Q: How does a small protein hold on to a site that pairs a strand's exposed backbone, in need of hydrogen bonds, with a helix mixing greasy and charged side chains? The target is an Asp23/Gls24 family envelope stress response protein from Chloroflexota, possibly just one domain of it, and the binder is a 69-residue minibinder.

Target: MGQERIGKVVISPRVLKTIARLTALSNPDVVRLALPGLFKFHIPSGGVAVRVEGNTVSINLHIVANARANMYELGRNIQKEITRAIQNIVGMQVKEVNVYIEGVGKSRSAS

Starting binder: GPLPPNFVLVSVPGADRAAVRRAVRQAREALAAAPDDPLVAPFQPVLRDADTGRQVPVRRPEDLDPLLD

A: All structures and binding effects here are computed predictions, not laboratory measurements. In the starting model, the binder's first strand pairs with the target's V99 and I101, while its first helix and a loop face the target helix bearing Y72 and R76.

Q: Substitutions are always in the binder, and the starting design is the current lead. N6 and F7 both hydrogen-bond through their backbones to the target's Q79 and N98, and F7 rests against target Y100. Could N to K at position 6 and F to Y at position 7 cost some predicted grip?

A: Yes, the predicted grip loosens greatly, and no reliable bound arrangement emerges. The added charge or hydroxyl may unsettle the approach to the paired strands.

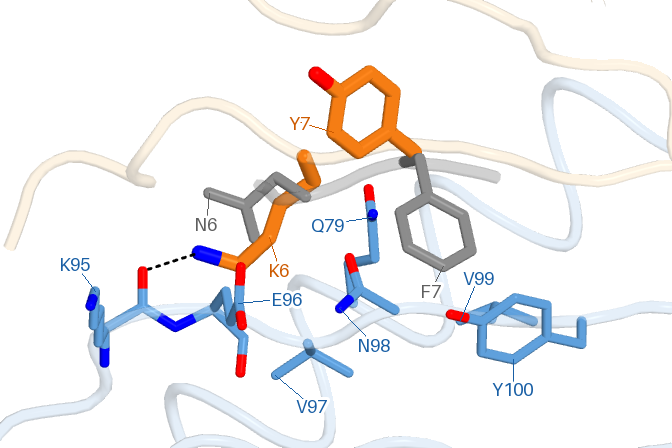
N to K at position 6 and F to Y at position 7 near target Q79, N98 and Y100, with old side chains gray, new ones orange and target residues blue. Here and below, any dashes link polar atoms that lie close in one sampled model; only those that persist from model to model count as bonds in the text.

Q: L9 pairs with target V99 and I101 and touches Y100, while L47 grazes target Y72. Would L to F at position 9 and L to I at position 47 disrupt modelled binding?

A: Yes, modelled binding is severely disrupted, leaving the binder's placement uncertain. A rigid ring may fit poorly beside target Y100, though either change could be responsible.

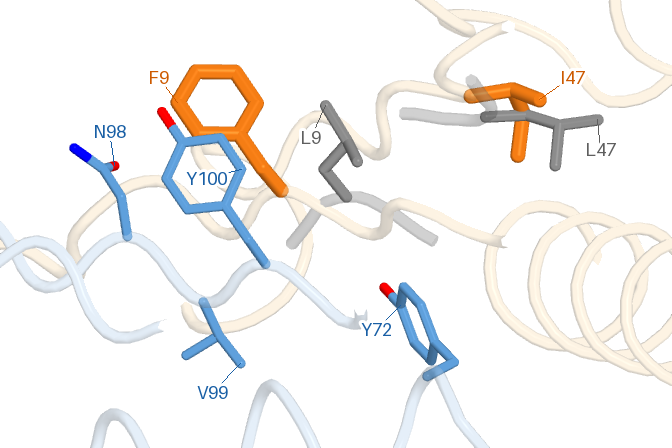
L to F at position 9 and L to I at position 47, with target Y72 and Y100.

Q: F7 lies against target N98 and Y100, and F43 against target Y72 and R76. Would F to D at position 7 and F to H at position 43 be a predicted upgrade?

A: No, a large predicted downgrade, without a dependable complex. Both substitutions make a greasy contact polar, and burying aspartate's charge is probably costly.

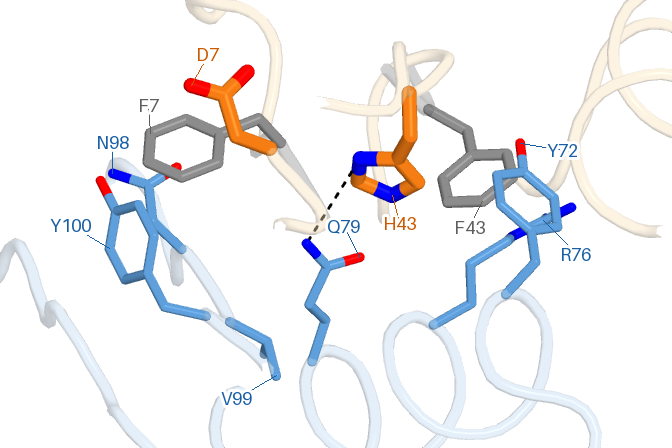
F to D at position 7 and F to H at position 43, with target Y72, R76 and Y100.

Q: V8 touches target Y72 and G75, and V10 touches target M71, Y72 and I101. Any computed binding penalty from V to F at position 8 and V to K at position 10?

A: Yes, a heavy computed penalty, and the docking is unresolved. The ring may be too bulky, and lysine brings charge into a hydrophobic patch.

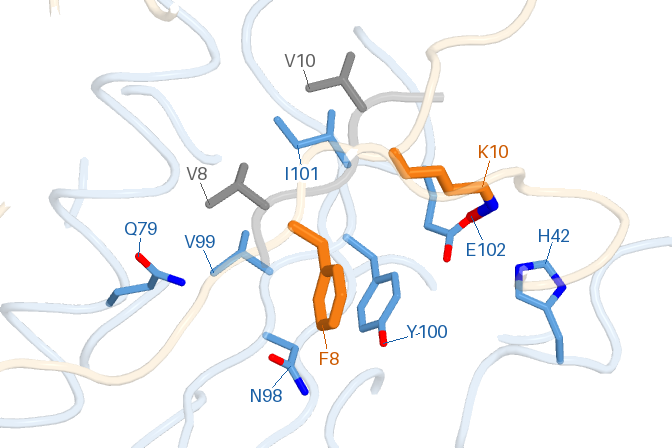
V to F at position 8 and V to K at position 10, with target V99, Y100 and I101.

Q: L9 sits beside target Y100, and A30 just brushes target Y72. With L to F at position 9 and A to K at position 30, is predicted binding stronger or weaker than the current lead's?

A: Much weaker in the prediction, with no trustworthy placement. Suspicion of F9 grows, although it never appears alone.

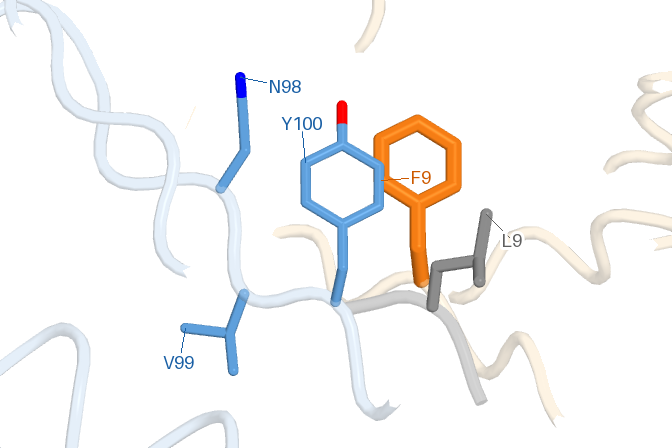
L to F at position 9, with target N98, V99 and Y100.

Q: S11 pairs with target I101 and touches E102. R48 leans on target F41 and forms a salt bridge with E102. Are S to M at position 11 and R to Y at position 48 predicted to strengthen binding?

A: No, predicted binding is far weaker, and the complex is ill-defined. Tyrosine cannot supply the salt bridge, and methionine may crowd the strand's end.

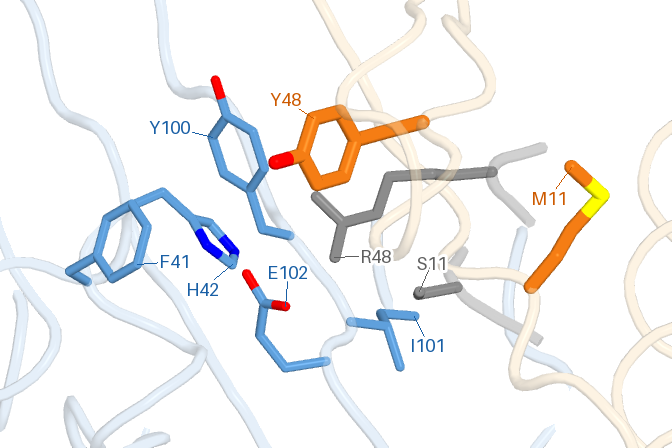
S to M at position 11 and R to Y at position 48, with target F41, I101 and E102.

Q: A27 touches target Y72, and L39 touches target T83. Could A to W at position 27 and L to S at position 39 loosen the modelled grip?

A: Yes, the modelled grip loosens sharply. W27 still meets target Y72, and the backbone of S39 hydrogen-bonds to target R76. However, binder V8, V10 and V46 all lose Y72, suggesting that tryptophan crowds them away.

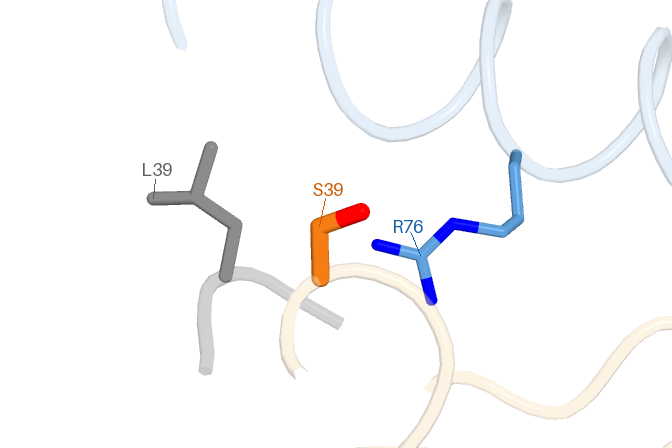
L to S at position 39 near target R76, with the old binder laid onto the new pose.

Q: P45 rests on target Y72, and R48 spans target F41 and E102. Would P to N at position 45 and R to M at position 48 disrupt predicted binding?

A: Yes, predicted binding suffers badly, with no settled arrangement. The salt bridge is again impossible, and losing proline's ring may also loosen the enclosure around target Y72.

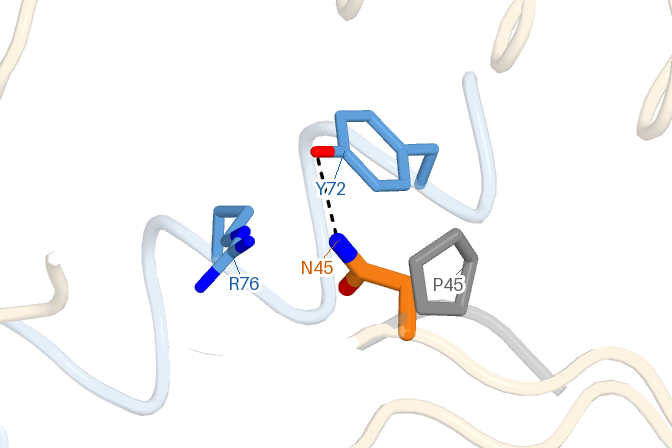
P to N at position 45, with target Y72 and R76.

Q: D37 skims target R76 and K80, and V40 contacts target Q79 and K80. Suppose someone swaps in D to N at position 37 and V to I at position 40. Is that a computed upgrade?

A: No, a steep computed downgrade, and the binder's position is doubtful. Removing negative charge near basic residues could matter, as could extra bulk.

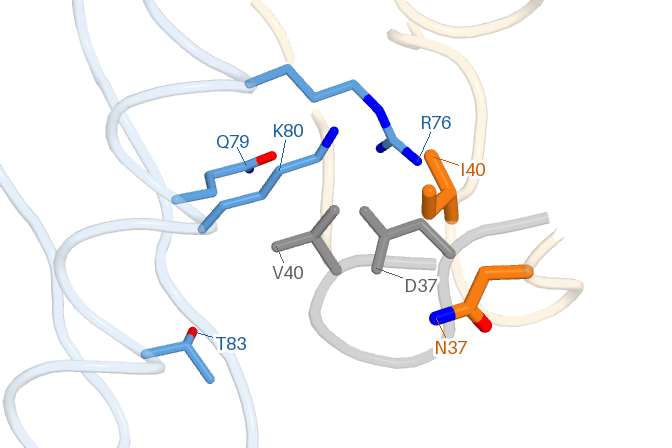
D to N at position 37 and V to I at position 40, laid onto the earlier pose near target R76, Q79 and K80.

Q: A23 hardly reaches target Y72, and A41 has no lasting target contact. Any predicted penalty from A to L at position 23 and A to P at position 41?

A: None; the prediction is a bonus, and this variant becomes the current lead. L23 reaches target M71 and Y72, plausibly extending the hydrophobic cover. P41 makes no lasting contact and L39 leaves target T83, but an effect of proline on the loop cannot be excluded.

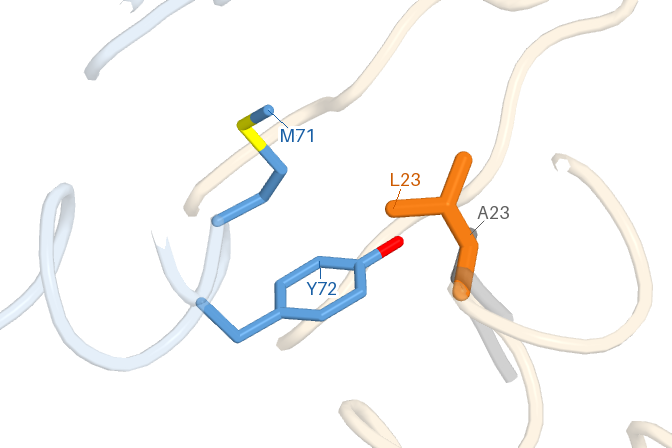
A to L at position 23, with target M71 and Y72.

Q: In this lead, Q26 touches target N70 and hydrogen-bonds to the backbone of M71, while A30's backbone bonds to target R76. Do Q to R at position 26 and A to P at position 30 give a stronger or weaker modelled binder?

A: A weaker one in the model. R26 keeps target N70 and P30 touches target Y72 and E73, but both hydrogen bonds vanish. That loss, or proline straining the helix, may explain it.

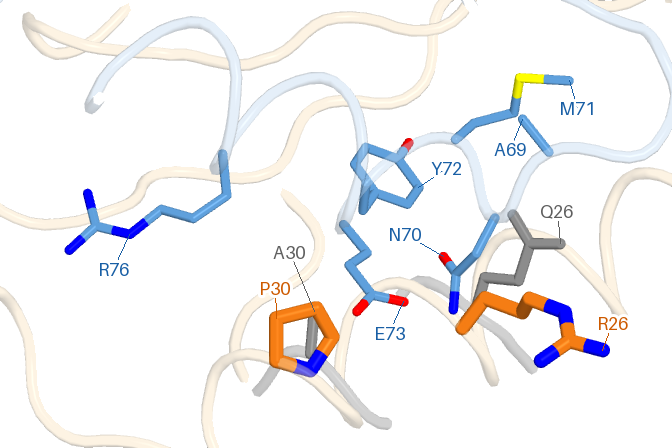
Q to R at position 26 and A to P at position 30, with target N70, M71, Y72 and R76.

Q: P5 touches target E96, and F43 covers target Y72 and R76. Are P to A at position 5 and F to V at position 43 predicted to strengthen binding?

A: No, predicted binding is comparable, so the current lead stays. A5 retains target E96, while V43 keeps only R76. Binder D36 gains a salt bridge to target K80, which V40 also touches, perhaps compensating.

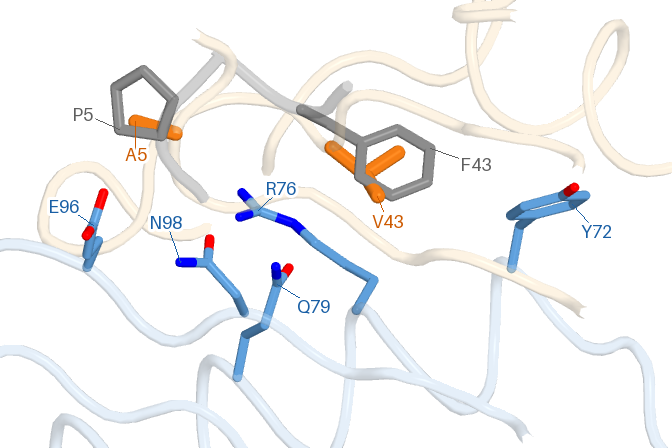
P to A at position 5 and F to V at position 43, with target Y72, R76 and E96.

Q: V8 meets target Y72 and G75, while P41 has no regular partner. Could V to I at position 8 and P to G at position 41 cost some computed grip?

A: No, the computed grip tightens, and this becomes the current lead, retaining L23. I8 adds contacts with target R76 and Q79, and G41's backbone hydrogen-bonds to R76. Binder D37 forms a salt bridge with target K80, and L39 touches K80 and T83. Fuller packing and a more flexible loop may both contribute.

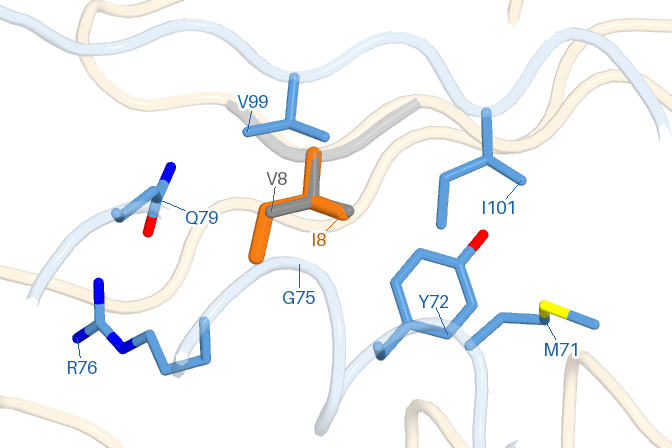
V to I at position 8, with target Y72, G75, R76 and Q79.

Q: A34 grazes target R76, and Q55 has no persistent target contact. Would A to P at position 34 and Q to P at position 55 disrupt modelled binding?

A: Yes, modelled binding is disrupted. Neither proline holds a target contact. Binder D36 gains salt bridges to target R76 and K80, but D37 and L39 lose K80, and F7 loses its bond to target Q79. Backbone stiffening may shift the loop.

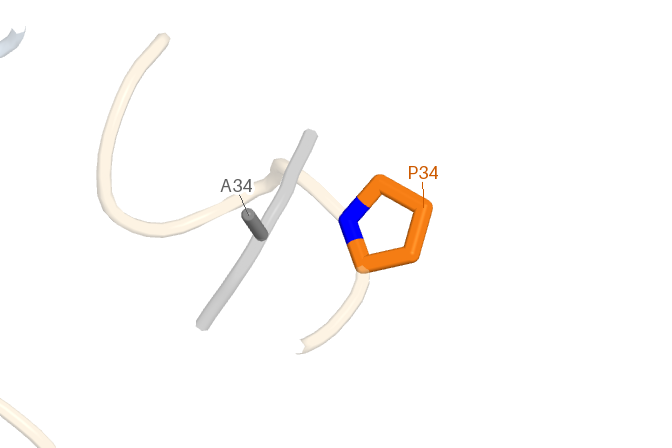
A to P at position 34, with no target residue close enough to draw.

Q: A15 makes no consistent target contact, and A34 again starts at the edge of target R76. Would A to D at position 15 and A to P at position 34 be a predicted upgrade?

A: No, a predicted downgrade. Neither new residue engages the target, yet binder F7, L23 and L39 lose their links to target Q79, Y72 and K80, respectively. The shared P34 is the likeliest cause, though the contacts do not reveal how.

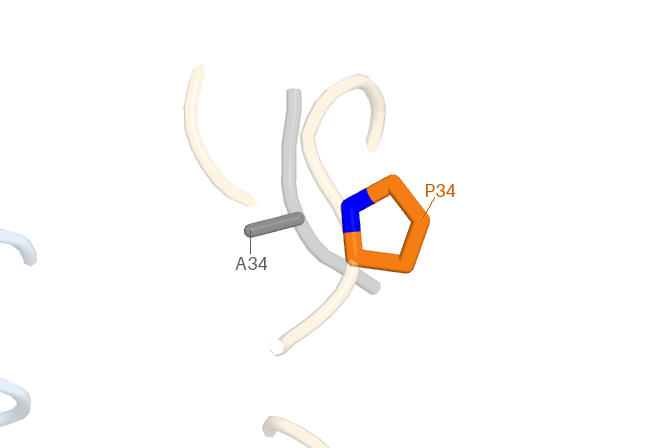
A to P at position 34, with no target residue near enough to show.

Q: I8 lies against target Y72, G75, R76 and Q79, while S11 adjoins target I101 and E102. Any computed penalty from I to Y at position 8 and S to N at position 11?

A: Yes, a large computed penalty. Y8 keeps only target G75, although N11 preserves the strand pairing and adds a hydrogen bond to target E102. Binder Q26 gains target Y72, but V46, R48 and D51 lose contacts with target Y72, F41 and K40, respectively. As with phenylalanine, a ring at position 8 seems too large.

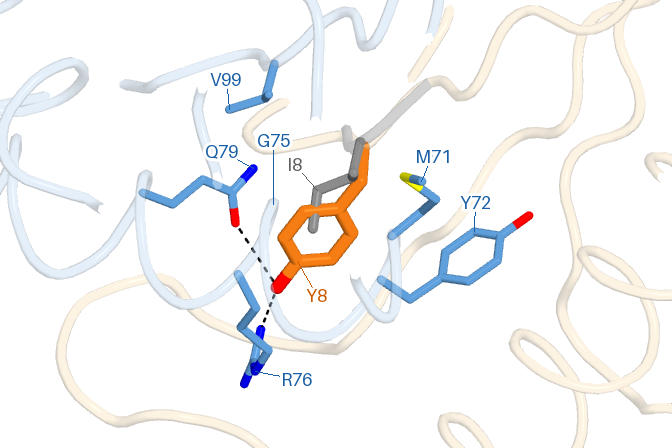
I to Y at position 8, with target Y72, G75, R76 and Q79.

Q: Which design comes out best overall?

A: The current lead, carrying V to I at position 8, A to L at position 23 and A to G at position 41. It is predicted to bind better than the start, with a confidently modelled interface.

Final binder: GPLPPNFILVSVPGADRAAVRRLVRQAREALAAAPDDPLVGPFQPVLRDADTGRQVPVRRPEDLDPLLD

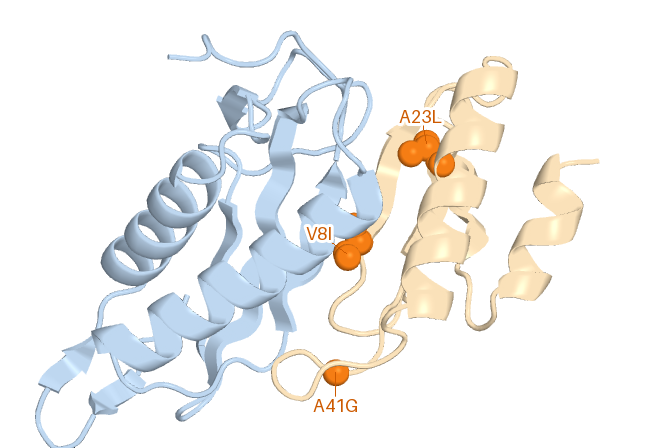
The whole final complex, with the target pale blue, the binder pale orange and side chains that differ from the start as orange spheres.

Q: What does this target want from a binder?

A: The predictions favor backbone pairing from binder F7, L9 and S11 to target V99 and I101, with N6 bonding to target Q79 and N98. Around target M71 and Y72 they favor aliphatic side chains: I8, V10, L23 and a small A27. Polar support comes from binder Q26 at target M71, D37 at K80, G41's backbone at R76 and R48 at E102.

Positions 5 and 43 appear to tolerate smaller nonpolar residues. The predictions disfavor aromatic rings at 8, 9 and 27, charge at 7 and 10, proline at 30 and 34, and losing the charge at 37 or 48. Because substitutions always come in pairs, each single-position preference remains an inference.